User: The target is an HPt domain-containing protein from Campylobacterota, and the binder is a nanobody.

Target sequence: MKKIIRETEAIAYEHLKAFGFPEEQITPLVDRAKKDLQANLTKLEILLHEDTISIDEINNVLHALKGLLFNLGNHALAEKLNEIRSHLESDVALKEISQILFDET

Starting nanobody: QVQLQESGGGLVQPGGSLRLSCAASGSTVSKYNMGWYRQDPGKGRELVALIRPDGDTIYAGSVKGRFTISRDNAKNTVYLEMSSLKPEDTAVYYCNARTGMRALGGPSFWGQGTQVTVSS

The two are predicted to dock like this:
């Protein structure tokens, strides 16, 4: 969880600078985005530990995460999450989510 | 395999506090994702709190800031400290141990449950 947020934070600073934002505006935007990322990652981790697994709810959170990551300039991870959504019902997809987002083996 | 025994449930007034205990035998709690789940009659069990082998914790949004999960490796016991209890916290609370995320499958071990009732 924290690793992905830190990596996206670094990307987001450069992304927003290149987009033309003044530096004094970048920090509050990145701080808000970090909170949104953390909230969605926490929601996803809870869903992956529920007694009954809801693929639909997981898909909704992945969609939200993909959108946040894309807007912050982390296109590689956003595209990877979207690829995972295409086969979300498989055990492979759940394992990929666990490893990529939560460092699970 | 691990065996789990919950204790500490009871009747408490709104705003009160309780501490649940989950004593483990047969294996060490630090090897597992240790979780507290709760179940209302006629519903499935929902995750309340989890502590990972590395000590990281997660909480359901409905209990964050009010409940604290902790682990005492010397006593091989996991706790759920509940404060600011509300009537909607009324449920049977279960302790669970498993390796990996619940979604990935594999064996998990459940306690028998302990009733928490929040009522005047």
């Amino acid at each position: 969880m924290k690793k992905i947020i830190r990596e996206t934070e670094a990307i987001a600073y450069e992304h927003l600078k290149a987009f033309g934002f003044p530096e004094e505006q970048i920090t509050p935007l990145v701080d808000r985005a970090k909170k949104d990322l953390q909230a969605n990652l926490t929601k996803l981790e809870i869903l992956l530990h529920e007694d009954t697994i809801s693929i639909d709810e997981i898909n909704n959170v992945l969609h939200a995460l993909k959108g946040l990551l894309f807007n912050l300039g982390n296109h590689a991870l956003a595209e990877k999450l979207n690829e995972i959504r295409s086969h979300l019902e498989s055990d492979v997809a759940l394992k990929e989510i666990s490893q990529i987002l939560f460092d699970e083996t | 395999q691990v065996q789990l025994q919950e204790s500490g449930g009871g009747l408490v007034q709104p705003g009160g506090s309780l501490r649940l205990s989950c004593a483990a035998s047969g294996s060490t709690v630090s090897k597992y994702n240790m979780g507290w789940y709760r179940q209302d009659p006629g519903k499935g069990r929902e995750l309340v709190a989890l502590i990972r082998p590395d000590g990281d914790t997660i909480y359901a949004g409905s209990v964050k800031g009010r409940f604290t999960i902790s682990r005492d490796n010397a006593k091989n016991t996991v706790y759920l400290e509940m404060s600011s209890l509300k009537p909607e916290d009324t449920a049977v609370y279960y302790c669970n141990a498993r390796t990996g995320m619940r979604a990935l499958g594999g064996p998990s071990f459940w306690g028998q449950g302990t009733q928490v009732t929040v009522s005047s």

Where do they meet?

Model: The site centres on the target's helical residues Glu45, Ile46, Leu48 and His49, and the following loop with Glu50, Asp51 and Ile53. A second helical stretch, from Leu94 to Phe102, borders it. The nanobody reaches this surface with its CDR loops and framework, and numbering is sequential along each chain. All structures and effects discussed here come from a structural model, so they are plausible predictions that no measurement has confirmed.

User: What does p.Ile58Pro + p.Met101Lys do to the nanobody?

Model: This variant ranks far lower than the starting design, which remains the current lead. Originally, Ile58 in CDR2 rests against the target's Glu45 and Ile46, while Met101 in CDR3 nestles among target residues including Leu48, His49 and Phe102. The variant cannot be placed reliably. Proline may distort the backbone, or lysine may bring charge into a partly hydrophobic spot, but their effects cannot be separated.

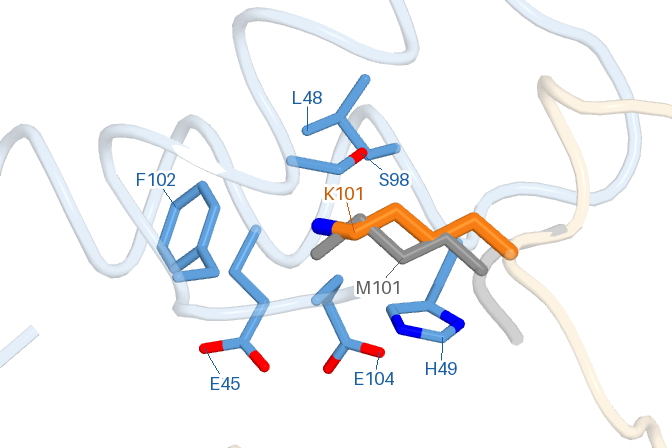
Here p.Met101Lys is overlaid on the earlier pose, with the old side chain gray, the new one orange, and target residues including Leu48, His49 and Phe102 blue. In every panel, a dashed line is a polar contact in that particular model; a bond that most other predictions lack is treated as absent in the text.

User: And p.Arg102Lys + p.Ala103Ile?

Model: Predicted affinity decreases. Both CDR3 positions lose their backbone hydrogen bonds to the backbone of target Leu48. Lys102 preserves the salt bridge to target Asp51, while Ile103 leaves the target's Leu48 and Ile53 for Leu94. Contacts shift elsewhere too, suggesting that the nanobody sits differently. The pair is dropped.

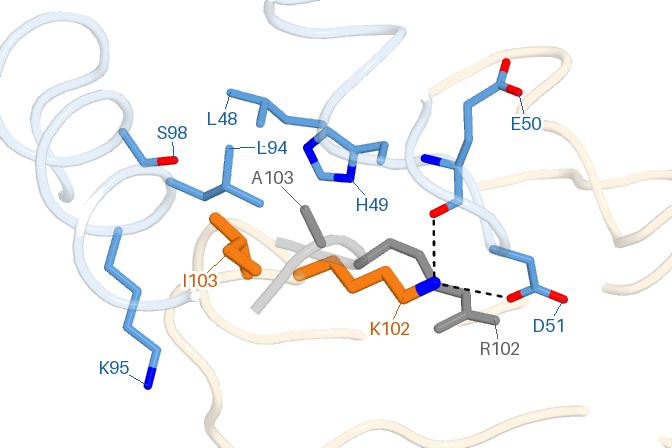
The changes p.Arg102Lys + p.Ala103Ile appear with target Leu48, Asp51 and Leu94.

User: How does p.Leu104Trp fare?

Model: It is predicted to be neutral and is not kept. Like leucine, tryptophan at this CDR3 position lies against the target's Lys95 and Ser98. It also hydrogen-bonds to that serine and reaches target Thr105, but the extra contacts bring no evident advantage.

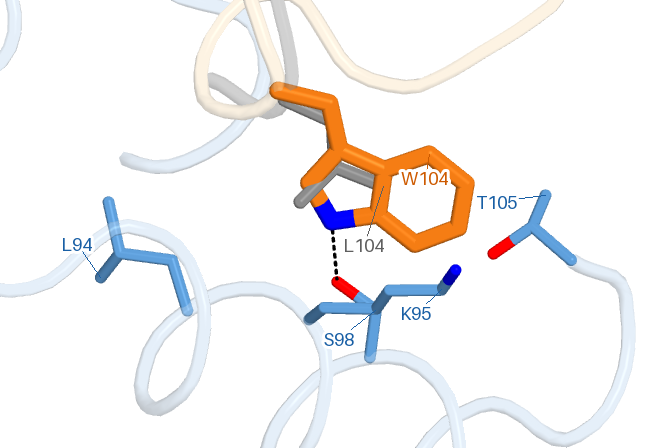
Target Lys95, Ser98 and Thr105 are drawn around p.Leu104Trp.

User: What about p.Ala103Ile alone?

Model: It ranks lower, so alanine stays. Again the backbone hydrogen bond to target Leu48 disappears, and the side chain trades the target's Leu48 and Ile53 for Leu94. A bulky, branched residue probably keeps the two backbones from approaching closely. This change could be enough to explain the earlier pair's decline.

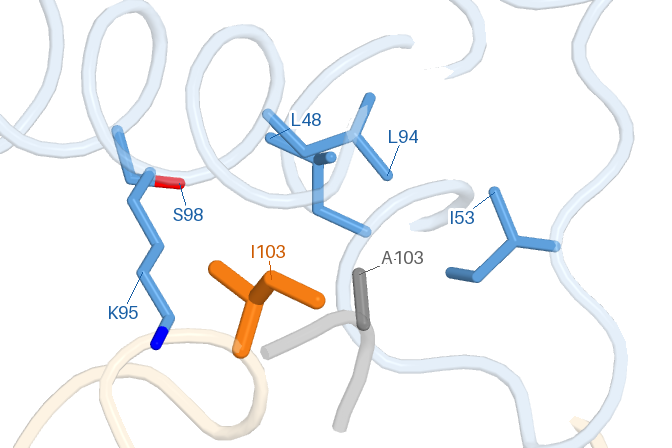
The change p.Ala103Ile is shown beside target Leu48, Ile53 and Leu94.

User: What happens with p.Ile58Leu?

Model: Predicted affinity increases, and this variant becomes the current lead. Leucine touches the same target residues as isoleucine, Glu45 and Ile46, so the contacts do not explain the gain. Branching farther from the backbone may simply fit the helix surface better.

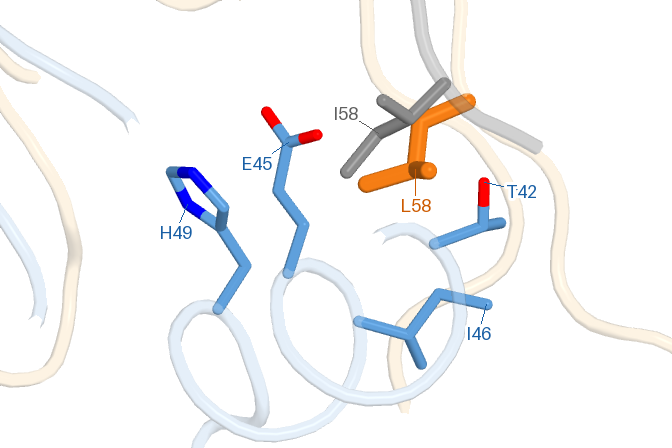
This view shows p.Ile58Leu with target Glu45 and Ile46.

User: And p.Met101His?

Model: The ranking is essentially unchanged, and methionine stays. Histidine occupies the same surroundings and adds hydrogen bonds to the target's Glu45 and Ser98, while binder Leu58 loses touch with target Ile46. The new bonds may only repay the cost of taking polar groups out of water.

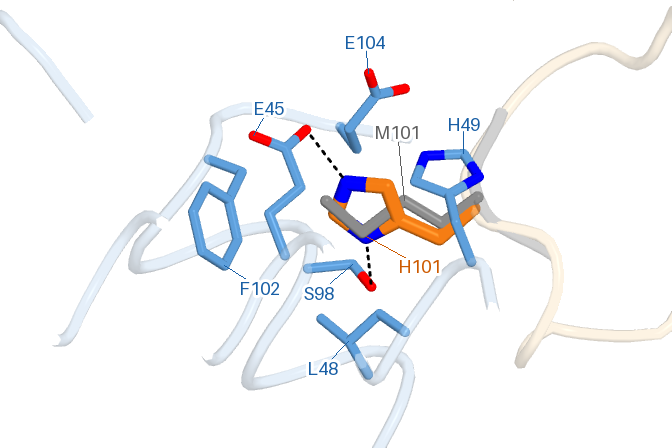
Target Glu45, His49, Ser98 and Phe102 surround p.Met101His.

User: What comes of p.Gly100Leu + p.Arg102Glu?

Model: The pair is predicted to be strongly deleterious and is discarded. In the current lead, Gly100 in CDR3 only grazes target His49, and Arg102 forms a salt bridge with target Asp51. No dependable arrangement emerges for the variant. Glutamate would plausibly repel that aspartate, though losing glycine's flexibility could also matter.

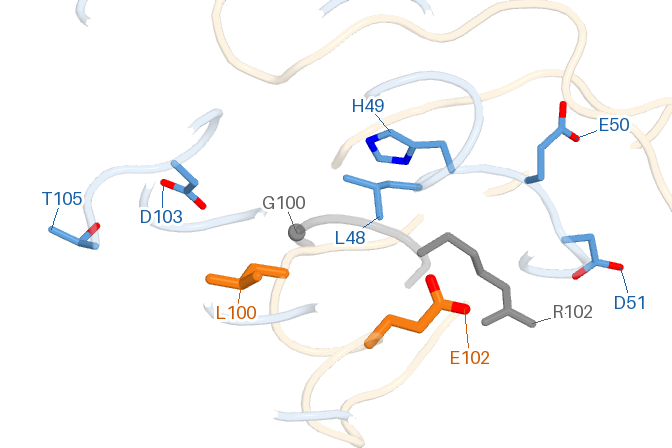
The changes p.Gly100Leu + p.Arg102Glu are laid onto the earlier pose near target His49 and Asp51.

User: How about p.Gly100His + p.Ala103Arg?

Model: This variant ranks lower, leaving the current lead in place. His100 has only a glancing contact, now with target Thr105 instead of His49. Arg103 touches the target's Ile53 and Leu94 but lacks alanine's backbone bond to Leu48. That echoes the isoleucine result, although either change could contribute here.

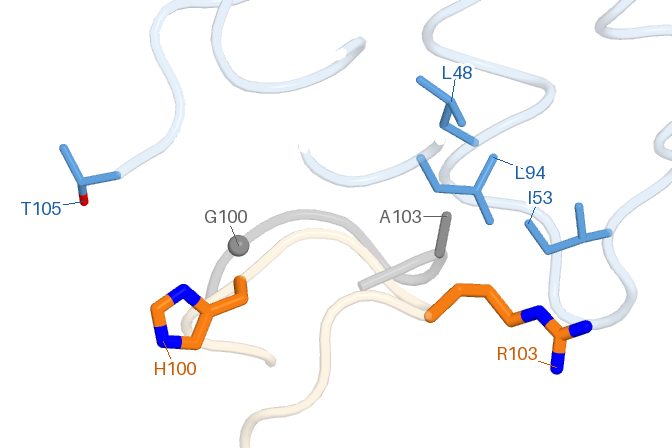
Target Leu48, Ile53, Leu94 and Thr105 accompany p.Gly100His + p.Ala103Arg.

User: What does p.Leu58Tyr do?

Model: Predicted affinity decreases sharply, so leucine is retained. Leucine sits against the target's Glu45 and Ile46, whereas the tyrosine variant has no trustworthy placement. Its large, rigid ring may not fit where a compact aliphatic side chain does.

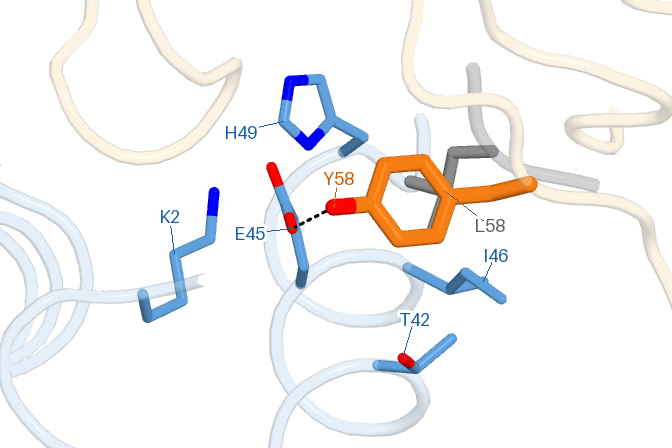
The change p.Leu58Tyr appears with target Thr42, Glu45 and Ile46.

User: And p.Arg98His?

Model: It ranks higher and joins Leu58 in the current lead. Arginine at this CDR3 position has no lasting contact with the target, but histidine hydrogen-bonds to target His49. The shorter side chain seems well placed for that bond. This apparently outweighs losses elsewhere: binder Leu58 and Met101 part from target Ile46 and Ser98, respectively, and binder Arg102 loses its hydrogen bond to the backbone of target Asp51.

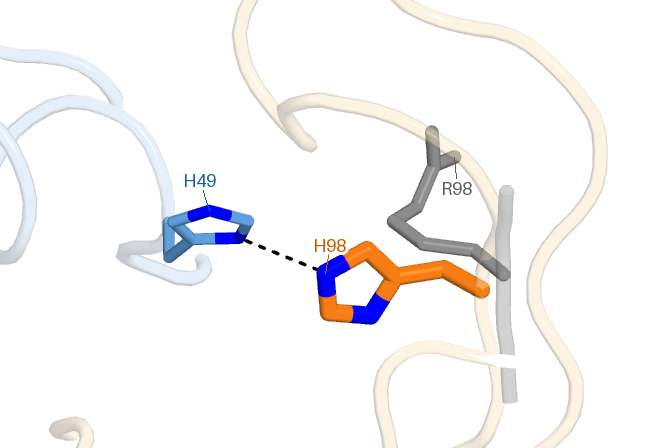
Target His49 is drawn beside p.Arg98His.

User: What is the effect of p.Gly100Thr + p.Ala103Met?

Model: There is a large decrease in predicted affinity, and neither change is kept. In the current lead, Gly100 skims the target's His49 and Glu104, while Ala103 tucks against its Leu48 and Ile53. The variant's position is too uncertain to read contacts from. Enlarging both small residues may crowd or reshape the loop.

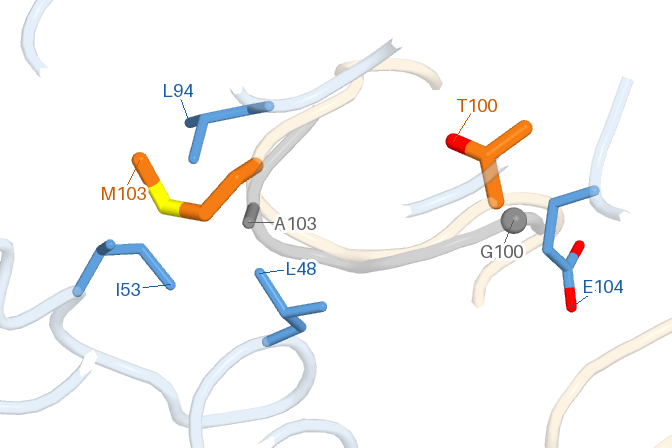
The changes p.Gly100Thr + p.Ala103Met are superimposed on the earlier pose with target Leu48, Ile53, Leu94 and Glu104.

User: How does p.Leu50Asn compare?

Model: It is predicted to be deleterious and is set aside. Leu50 in CDR2 presses against target His49, which the smaller, polar asparagine hardly reaches. Binder His98 also loses its hydrogen bond to that residue. Binder Asn33 and Leu47 gain contact with it, but apparently cannot compensate.

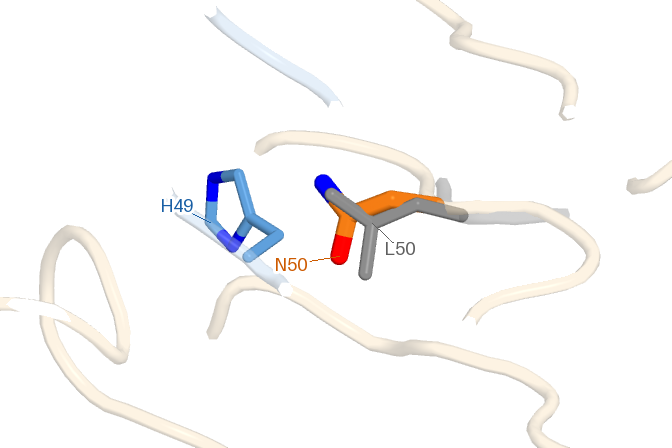
This close-up shows p.Leu50Asn and target His49.

User: And p.Leu104Ile?

Model: Predicted affinity stays about level, so the current lead stands. Both side chains lie against the target's Leu94 and Lys95. Together with the tryptophan result, this suggests a position that accepts various hydrophobic shapes.

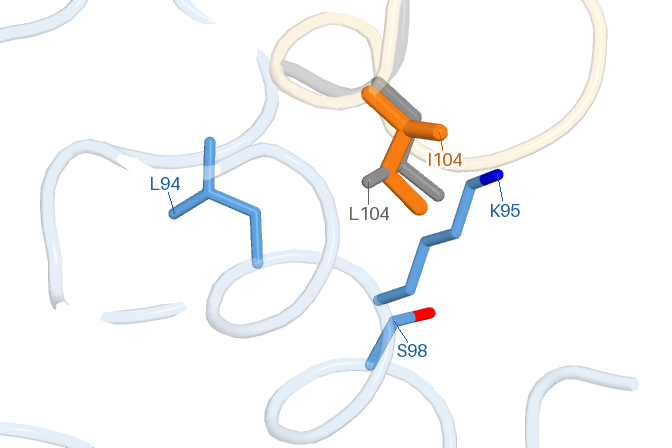
Target Leu94, Lys95 and Ser98 are shown with p.Leu104Ile.

User: What about p.Arg52Lys + p.Arg102Lys?

Model: The pair is predicted to be beneficial, and both changes enter the current lead. In CDR2, Arg52 forms salt bridges with the target's Glu45 and Glu104, whereas Lys52 keeps only the one to Glu45 and sits near the like charge of target Lys2. Lys102 preserves the backbone bond to target Leu48 and the salt bridge to target Asp51, and now also rests against that aspartate. The closer fit may help, but the contacts do not clearly explain the gain, and neither change can be credited alone.

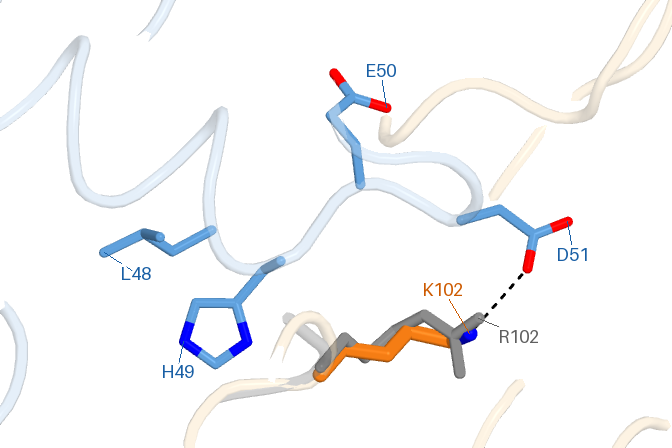
The change p.Arg102Lys is pictured with target Leu48, His49, Glu50 and Asp51.

User: What happens with p.Leu50Lys?

Model: It ranks far lower and is not adopted. Lysine maintains leucine's contact with target His49 and even adds a hydrogen bond to it. However, binder His98 loses its own bond to that histidine, and binder Lys102 loses its backbone bond to target Leu48. As with asparagine, a polar replacement seems to disturb an arrangement that leucine supports.

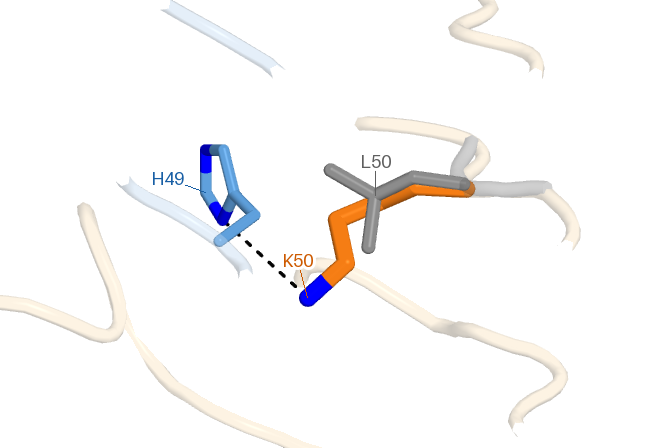
Target His49 appears next to p.Leu50Lys.

User: How does p.Thr28Ser fare?

Model: It ranks about the same, and threonine stays. Neither residue at this CDR1 position makes a persistent contact with the target, so removing a methyl group probably matters little.

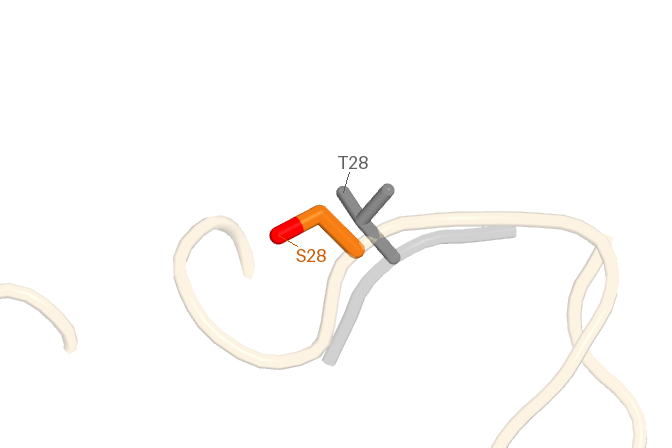
The change p.Thr28Ser is shown with no target residue near enough to draw.

User: And p.Lys52Pro?

Model: Predicted affinity decreases, so lysine remains. Proline gives up the salt bridge to target Glu45 and makes no stable contact in its place, while binder Met101 also loses touch with that glutamate. Pairing with the acid seems worth more than escaping the nearby charge of target Lys2, though proline may also alter the loop's shape.

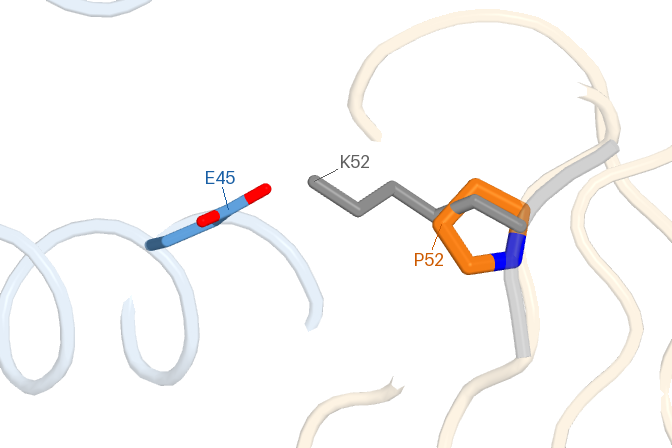
This view shows p.Lys52Pro with target Glu45.

User: Which design is best overall?

Model: The one carrying p.Arg52Lys + p.Ile58Leu + p.Arg98His + p.Arg102Lys. It ranks far higher than the start, and its interface is predicted with confidence.

Final sequence: QVQLQESGGGLVQPGGSLRLSCAASGSTVSKYNMGWYRQDPGKGRELVALIKPDGDTLYAGSVKGRFTISRDNAKNTVYLEMSSLKPEDTAVYYCNAHTGMKALGGPSFWGQGTQVTVSS

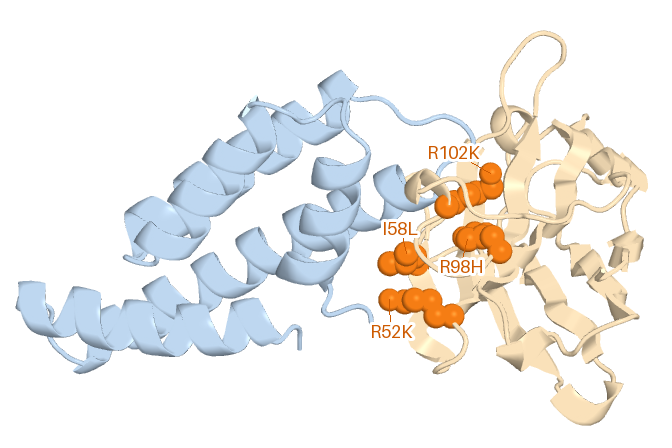
The whole final complex has the target in pale blue and the binder in pale orange, with side chains that differ from the start as orange spheres.

User: What does this target want from a binder?

Model: The predictions favor surrounding target His49 with a hydrophobic leucine at binder position 50 and a hydrogen-bonding histidine at 98. Binder Met101 covers the adjoining patch, where histidine does about as well. They also favor holding the CDR3 backbone at 102 and 103 against target Leu48, with a small alanine at 103.

Positive side chains at binder positions 52 and 102 complement the target's Glu45 and Asp51, and the lysine pair ranks above the arginine pair. Leucine is the preferred residue among those tried at binder position 58, while 104 tolerates different hydrophobic residues. The framework's Tyr37, Arg45, Leu47 and Trp110 also meet the target around Glu50 and Asp51, though no variant tests them.

The predictions argue against polar residues at binder position 50, proline at 52, tyrosine at 58 and bulk at 103. Proline at 58, lysine at 101, glutamate at 102 and replacements for Gly100 are suspect too, but appear only in paired changes. An added hydrogen bond does not by itself raise predicted affinity, especially when existing bonds to the target's Leu48 and His49 are lost along the way.